The target is a bacterial TrkA C-terminal domain-containing protein.

Target sequence: ERVAADQLQVTISPRSQMHGVEVGELRLPRGASVSLVIRDGHTLVPEARTALRHGDDLVVVTPRKQREATERRLRQVSEVGRLAGWLDD

Starting minibinder: SSKKVTVTLPDSVKFTEKVIIALFLSMVKALKSSDDDDDFEVQLISKDGDHSPEVTFVFDEENNGYTMILKDANGKTQTLTEKEAKKYLKENQ

In silico complex, binder last:
Amino acid sequence: ERVAADQLQVTISPRSQMHGVEVGELRLPRGASVSLVIRDGHTLVPEARTALRHGDDLVVVTPRKQREATERRLRQVSEVGRLAGWLDD
Amino acid sequence: SSKKVTVTLPDSVKFTEKVIIALFLSMVKALKSSDDDDDFEVQLISKDGDHSPEVTFVFDEENNGYTMILKDANGKTQTLTEKEAKKYLKENQ
């Protein structure tokens, strides 16, 4: 059985606290990254300082063994923004 | 041995070289955490496959190059060199 990577797609809803958070502030588990941001019908390749906005779709690539941790981190940031590190998962 | 990894993209994502390279680098980053040096194949699929051929990129990490394989609805394939692929992508953005 081969260890692989998984793709996740996350839509930043109007209620998400990710609005204004920079990609580097997500602090995803090792090996995981935001590969693409889809915004207003256009595709962006983000940098660490790229700020996320309501309406963005994120394509996240994660090691399979880190998938649950990556999903948990994305949920935490969506709920509490860049302060998510203070609320232990 | 070669590994095949399939990534399904939203219909709004256009297959530009920049996008393909970003996805390739993300996959390399994720897979290097498992200490695997095999070549791998990334298959990028439009969500709405009815109107576009399936596109597969086979990356050659040693040369930082790739080939592109197009597969139509009948299963017929066409393999493009990197140069041909760049032309195809530019014309079909």

Every structure and binding outcome here is computed, and none has been measured.

Is it fair to say that the variant with V13I and S26P outperforms the starting design? No, it is predicted to do far worse. The binder's loop residue Val13 rests on target Ile38, while Ser26, in its first helix, hydrogen-bonds to target Ser35 and lies against Val61. With both mutated, the binder cannot be placed reliably. Proline removes the hydroxyl and tends to disrupt helices, making it the likelier culprit, though neither mutation is tested alone. The starting design remains the running best.

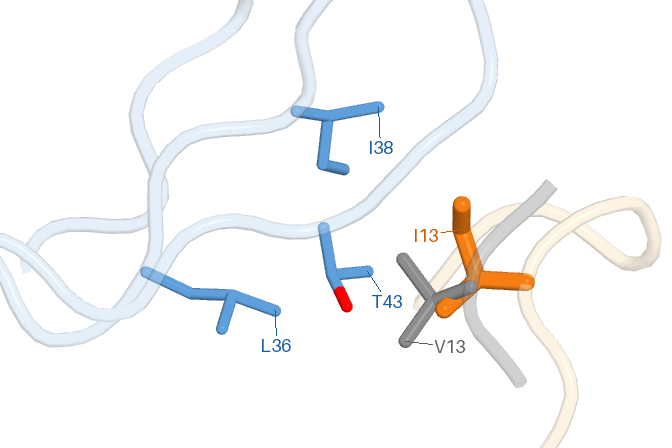
V13I beside target Leu36, Ile38 and Thr43, with the old side chain gray, the new one orange and target residues blue. Each close-up shows one of several predicted models, with close polar atoms joined by dashes; the text follows the consensus of the predictions, so the two can differ.

Does the V7I variant retain less affinity than the running best? No, its predicted affinity is about the same. On the binder's first strand, valine and isoleucine both lean on target Gln7. The extra carbon finds no new partner, and Val7 stays.

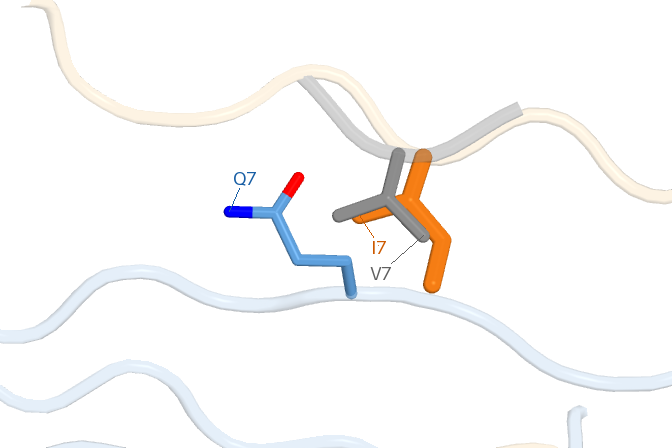
V7I beside target Gln7.

Does binding rise after V19L? No, predicted binding falls sharply. Val19, in the binder's first helix, sits against target Leu36 and Thr43, whereas the leucine variant has no dependable bound arrangement. Both side chains are hydrophobic, so the trouble is probably shape: leucine reaches farther and branches differently, which a snug site may not allow. Val19 is kept.

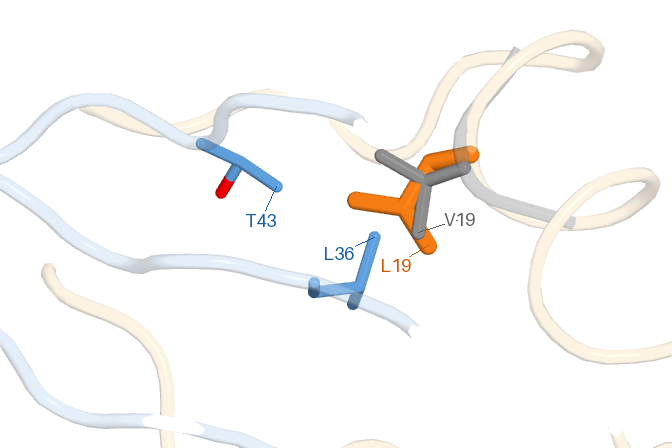
V19L with target Leu36 and Thr43.

Weaker or stronger: the binder with L9I and A22K? Neither, by prediction. The binder's strand residue 9 trades a glancing contact with target Leu36 for one with Gln7. In the helix, Lys22 keeps alanine's contact with target Val45, lies against Ser35 and hydrogen-bonds to its backbone, while binder Val13 now reaches target Leu36. These additions bring no net benefit, and neither mutation is adopted.

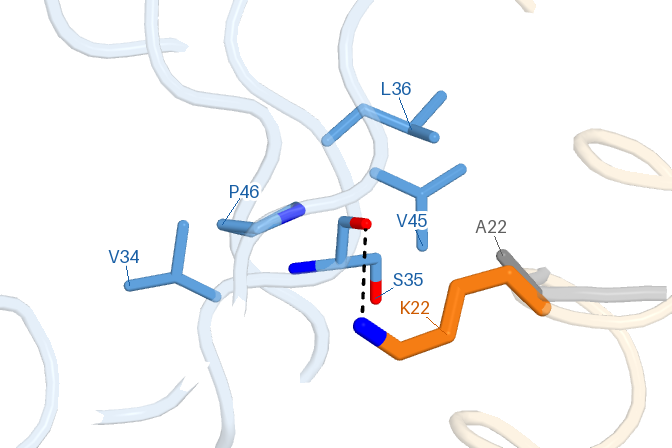
A22K among target Val34, Ser35, Leu36, Val45 and Pro46.

Where does the V55A variant land relative to the running best? Above it in predicted binding. Position 55 is on the binder's third strand, and neither valine nor alanine has a lasting contact with the target there, so the contacts do not explain the gain. V55A is carried forward.

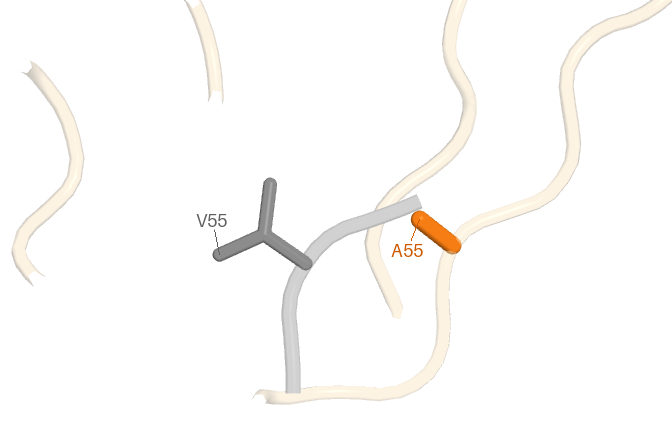
V55A, with the old binder laid onto the new pose and no target residue near enough to draw.

Can we say that the variant with S12G and S33A outperforms this new running best? No, it is predicted to underperform. The binder's loop residue Ser12 brushes target Ile38, Gly41 and Thr43, and glycine loses those contacts. At helix position 33, alanine grazes target Arg30, Gly31 and Pro63 just as serine does. A looser loop could be responsible, but the two effects cannot be separated, and both mutations are dropped.

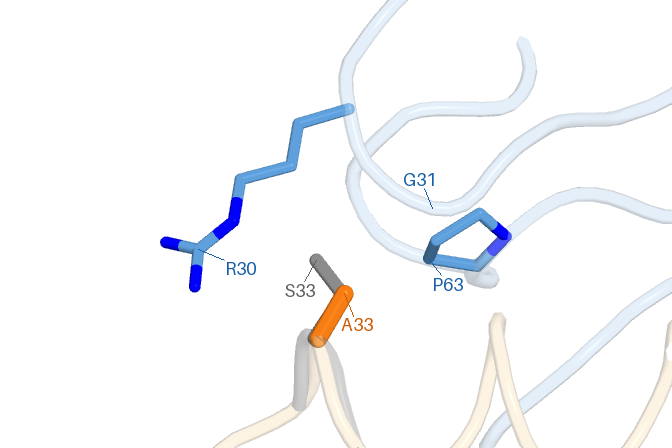
S33A near target Arg30, Gly31 and Pro63.

Does the V7S variant hold less affinity than the running best? Yes, its computed affinity is lower. The binder's Val7 presses against target Gln7, and serine replaces that packing with a hydrogen bond. A bond that must compete with water may not repay the lost nonpolar surface, so valine remains.

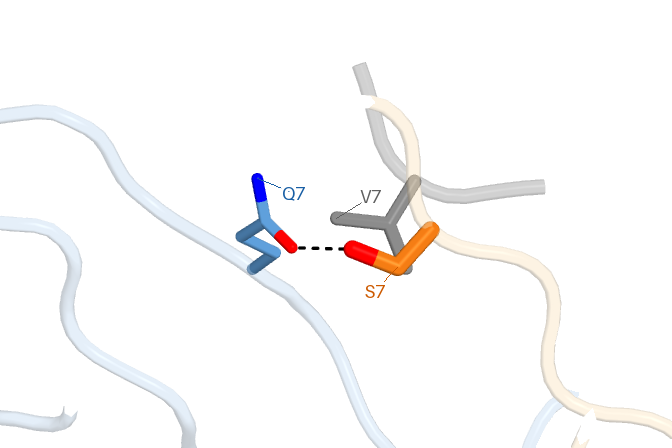
V7S next to target Gln7.

Does binding rise with N64G? No, it falls in the prediction, and the mutation is discarded. Neither asparagine nor glycine at this spot on the binder's fourth strand keeps contact with the target. The interface offers no explanation, although glycine's flexibility might destabilize the strand.

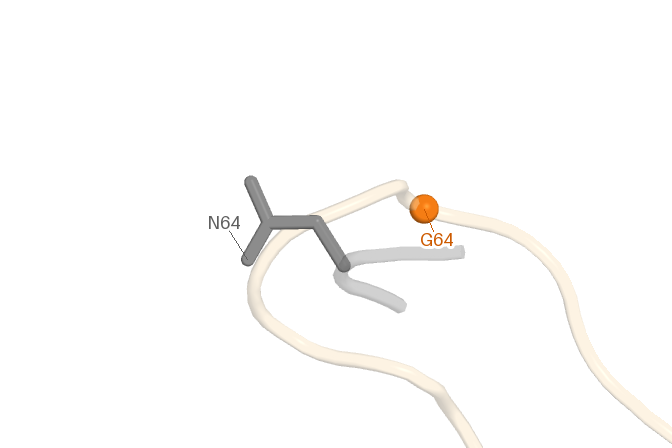
N64G, with the old binder overlaid on the new pose and no target residue within drawing range.

Is the binder with S34A weaker or stronger? Neither, as modelled. Ser34, in the binder's first helix, only skims target Ala4, and alanine skims both Ala4 and Lys65. The hydroxyl seems to matter little at this fringe of the interface, and the running best is unchanged.

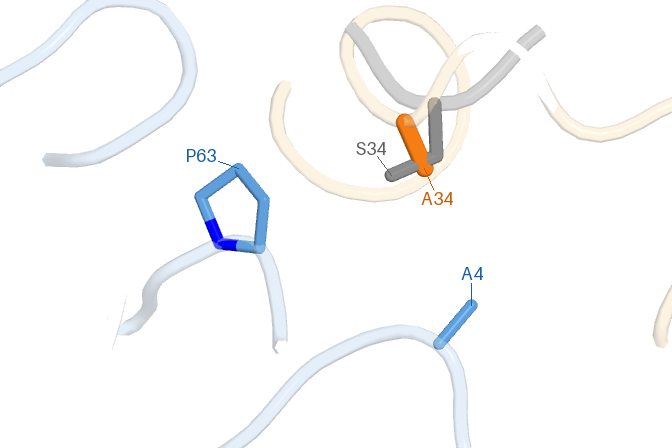
S34A near target Ala4 and Pro63.

Where does the variant with S26T and D36S land against the running best? On par in predicted binding. Threonine also carries a hydroxyl, and at binder position 26 it preserves the hydrogen bond to target Ser35 and the packing against Ser35 and Val61. The binder's loop residue 36 loses a faint contact with target Ala4, while its Ala30 gains one with target Thr62. The pair is tolerated but not kept.

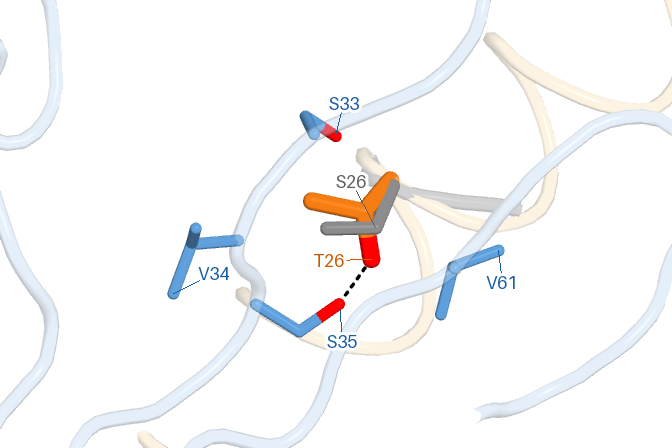
S26T with target Ser33, Val34, Ser35 and Val61.

Is it true that the variant with K3A and L23G outperforms the running best? No, it is predicted to fare far worse. The binder's strand residue Lys3 lightly touches target Glu1 and Arg2, and its helix residue Leu23 rests on target Leu36. After the mutations, no convincing complex emerges. Glycine removes a hydrophobic contact and favors helices poorly, so it plausibly does more harm, though K3A may contribute. Both are rejected.

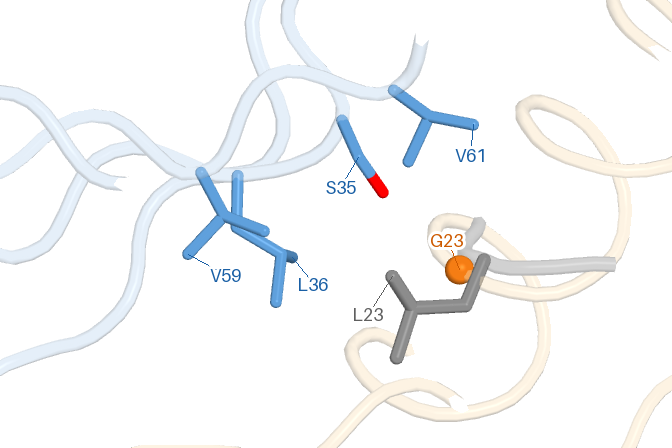
L23G facing target Ser35, Leu36, Val59 and Val61.

Does the variant with K18F and A30M retain less affinity than the running best? Yes, its predicted affinity is far lower. In the binder's first helix, Phe18 meets target Val45 as lysine does, while Met30 extends beyond alanine's partner, target Pro63, to Ala5 and Gly31. Binder Ser33 gains a backbone hydrogen bond to target Arg30, and binder Gln93 reaches target Val45.

Yet binder Ala22 loses both its backbone hydrogen bond to target Ser35 and its contact with Val45, and binder Ser26 leaves target Val61. The added bulk may lever the middle of the helix away, and the pair is set aside.

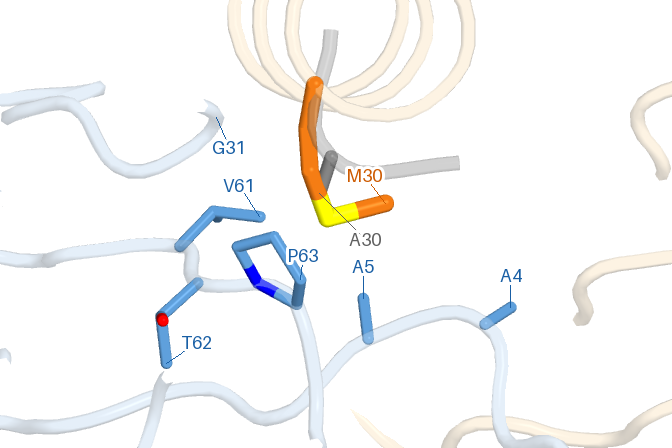
A30M among target Ala4, Ala5, Gly31, Val61, Thr62 and Pro63.

Does binding rise after A30F alone? No, modelled binding drops steeply. The binder's Ala30 fits against target Pro63, but with phenylalanine there is no trustworthy placement on the target. The helix probably passes too close to admit a ring, which suggests that methionine may crowd this spot too. Ala30 stays.

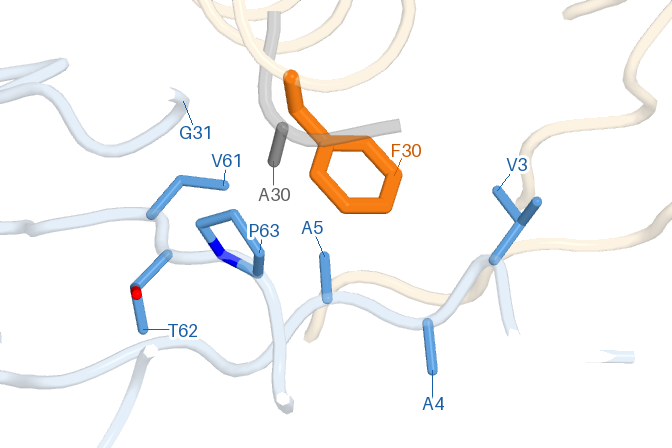
A30F among target Val3, Ala4, Ala5, Gly31, Val61, Thr62 and Pro63.

Weaker or stronger: the binder with V5M and M27I? Stronger, by prediction. On the binder's first strand, Val5 contacts target Val3, and the longer methionine spans both Val3 and Ala5. Helix residue 27 gives up target Ala5 and just grazes Val61. Binder Asp36 also settles against target Ala4, and binder Phe40 against target Val3. The strand seems to take over a nonpolar patch from the helix, but the credit belongs to the pair, and both are carried forward.

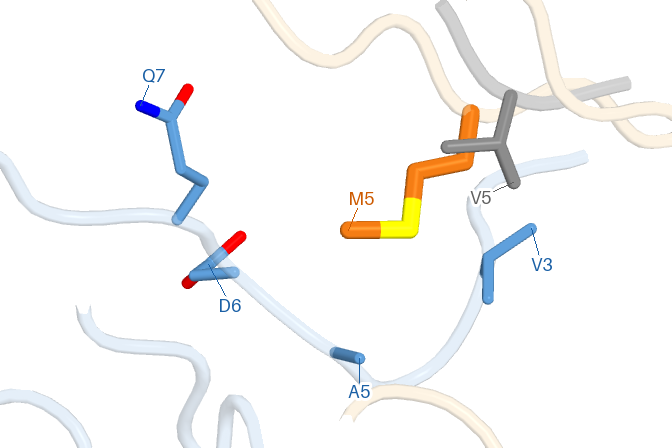
V5M alongside target Val3, Ala5, Asp6 and Gln7.

Where does V7I land when made on this updated running best? On par again in the prediction. Binder residue 7 lies against target Gln7 with either side chain, so the nearby mutations appear to create no use for the extra carbon. Valine is retained.

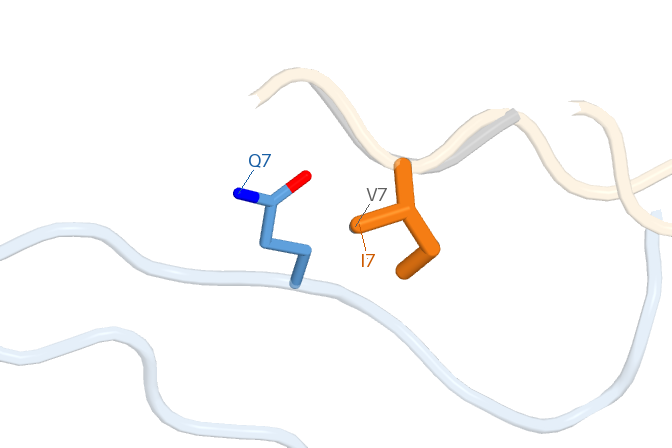
V7I in the updated binder, beside target Gln7.

Is it fair to say that the F40V variant outperforms the running best? Yes, it is predicted to bind better. On the binder's second strand, valine keeps phenylalanine's contact with target Val3. Binder Lys3 now also lies against Val3, and binder Ile27 closes on target Val61. Removing the ring may let neighboring side chains settle nearer the target, and F40V joins the running best.

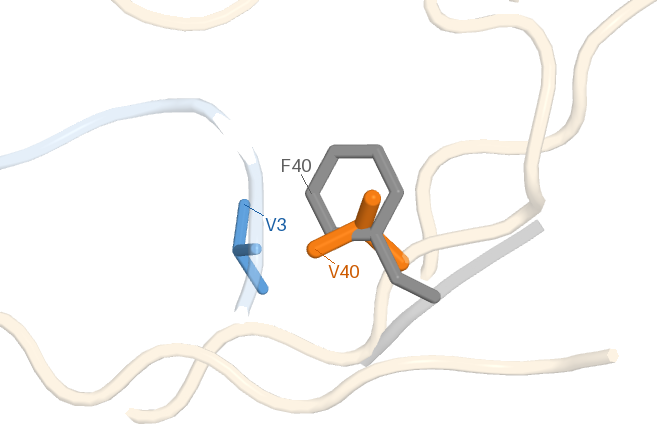
F40V beside target Val3.

Does the V7H variant retain less affinity than the running best? Yes, it is expected to retain less. The binder's Val7 now only brushes target Gln7, whereas histidine both presses on it and hydrogen-bonds to it. Binder Asp36 gains target Arg2, but binder Lys3 loses target Glu1 and Val3, and binder Met5 also loses Val3. The local gain apparently disturbs packing along the strand, and the mutation is dropped.

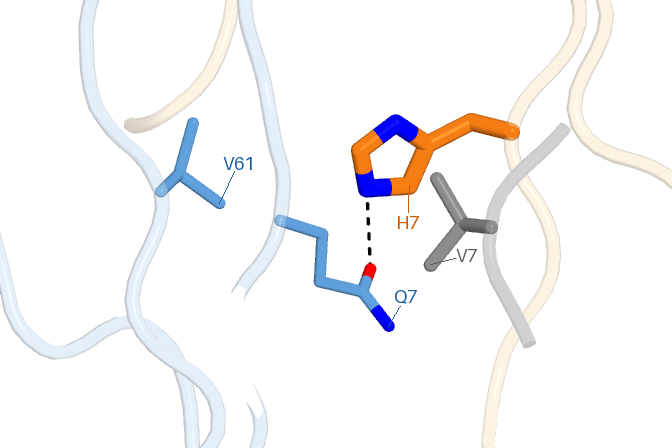
V7H with target Gln7 and Val61.

The best design overall carries V5M, M27I, F40V and V55A. It has a confidently modelled interface and is predicted to bind far better than the start.

Final sequence: SSKKMTVTLPDSVKFTEKVIIALFLSIVKALKSSDDDDDVEVQLISKDGDHSPEATFVFDEENNGYTMILKDANGKTQTLTEKEAKKYLKENQ

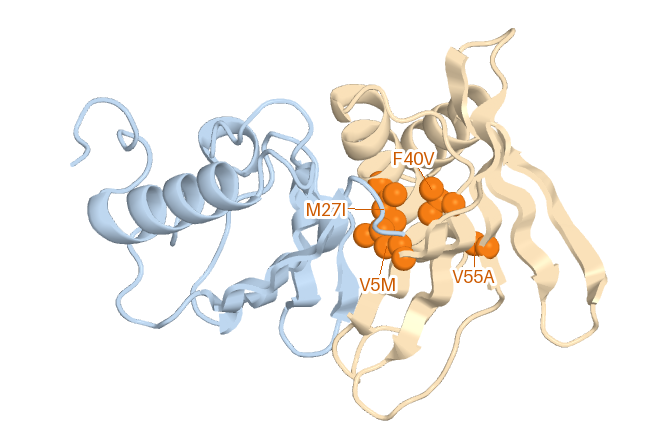
The whole final complex, with the target pale blue, the binder pale orange and the side chains that differ from the start as orange spheres.

So what does this target want from a binder? The predictions favor a closely fitted helix and strand on a largely nonpolar surface. Along the binder's helix, that means compact Val19 against target Leu36 and Thr43, hydrophobic Leu23 against Leu36, serine or threonine at position 26 bonding to target Ser35, and small Ala30 against target Thr62 and Pro63.

On the strand side, binder Thr8 makes a backbone hydrogen bond to target Gln7, and position 7 does best with valine or isoleucine. The predictions also favor the binder's Met5 and Ile27 together, covering target Val3, Ala5 and Val61, with valine rather than phenylalanine at binder position 40.

They disfavor leucine at binder position 19, bulk at 30, serine or histidine at 7, glycine at 64, and probably proline or glycine within the helix. An added hydrogen bond is no guarantee of better predicted binding, especially when it comes at the cost of packing.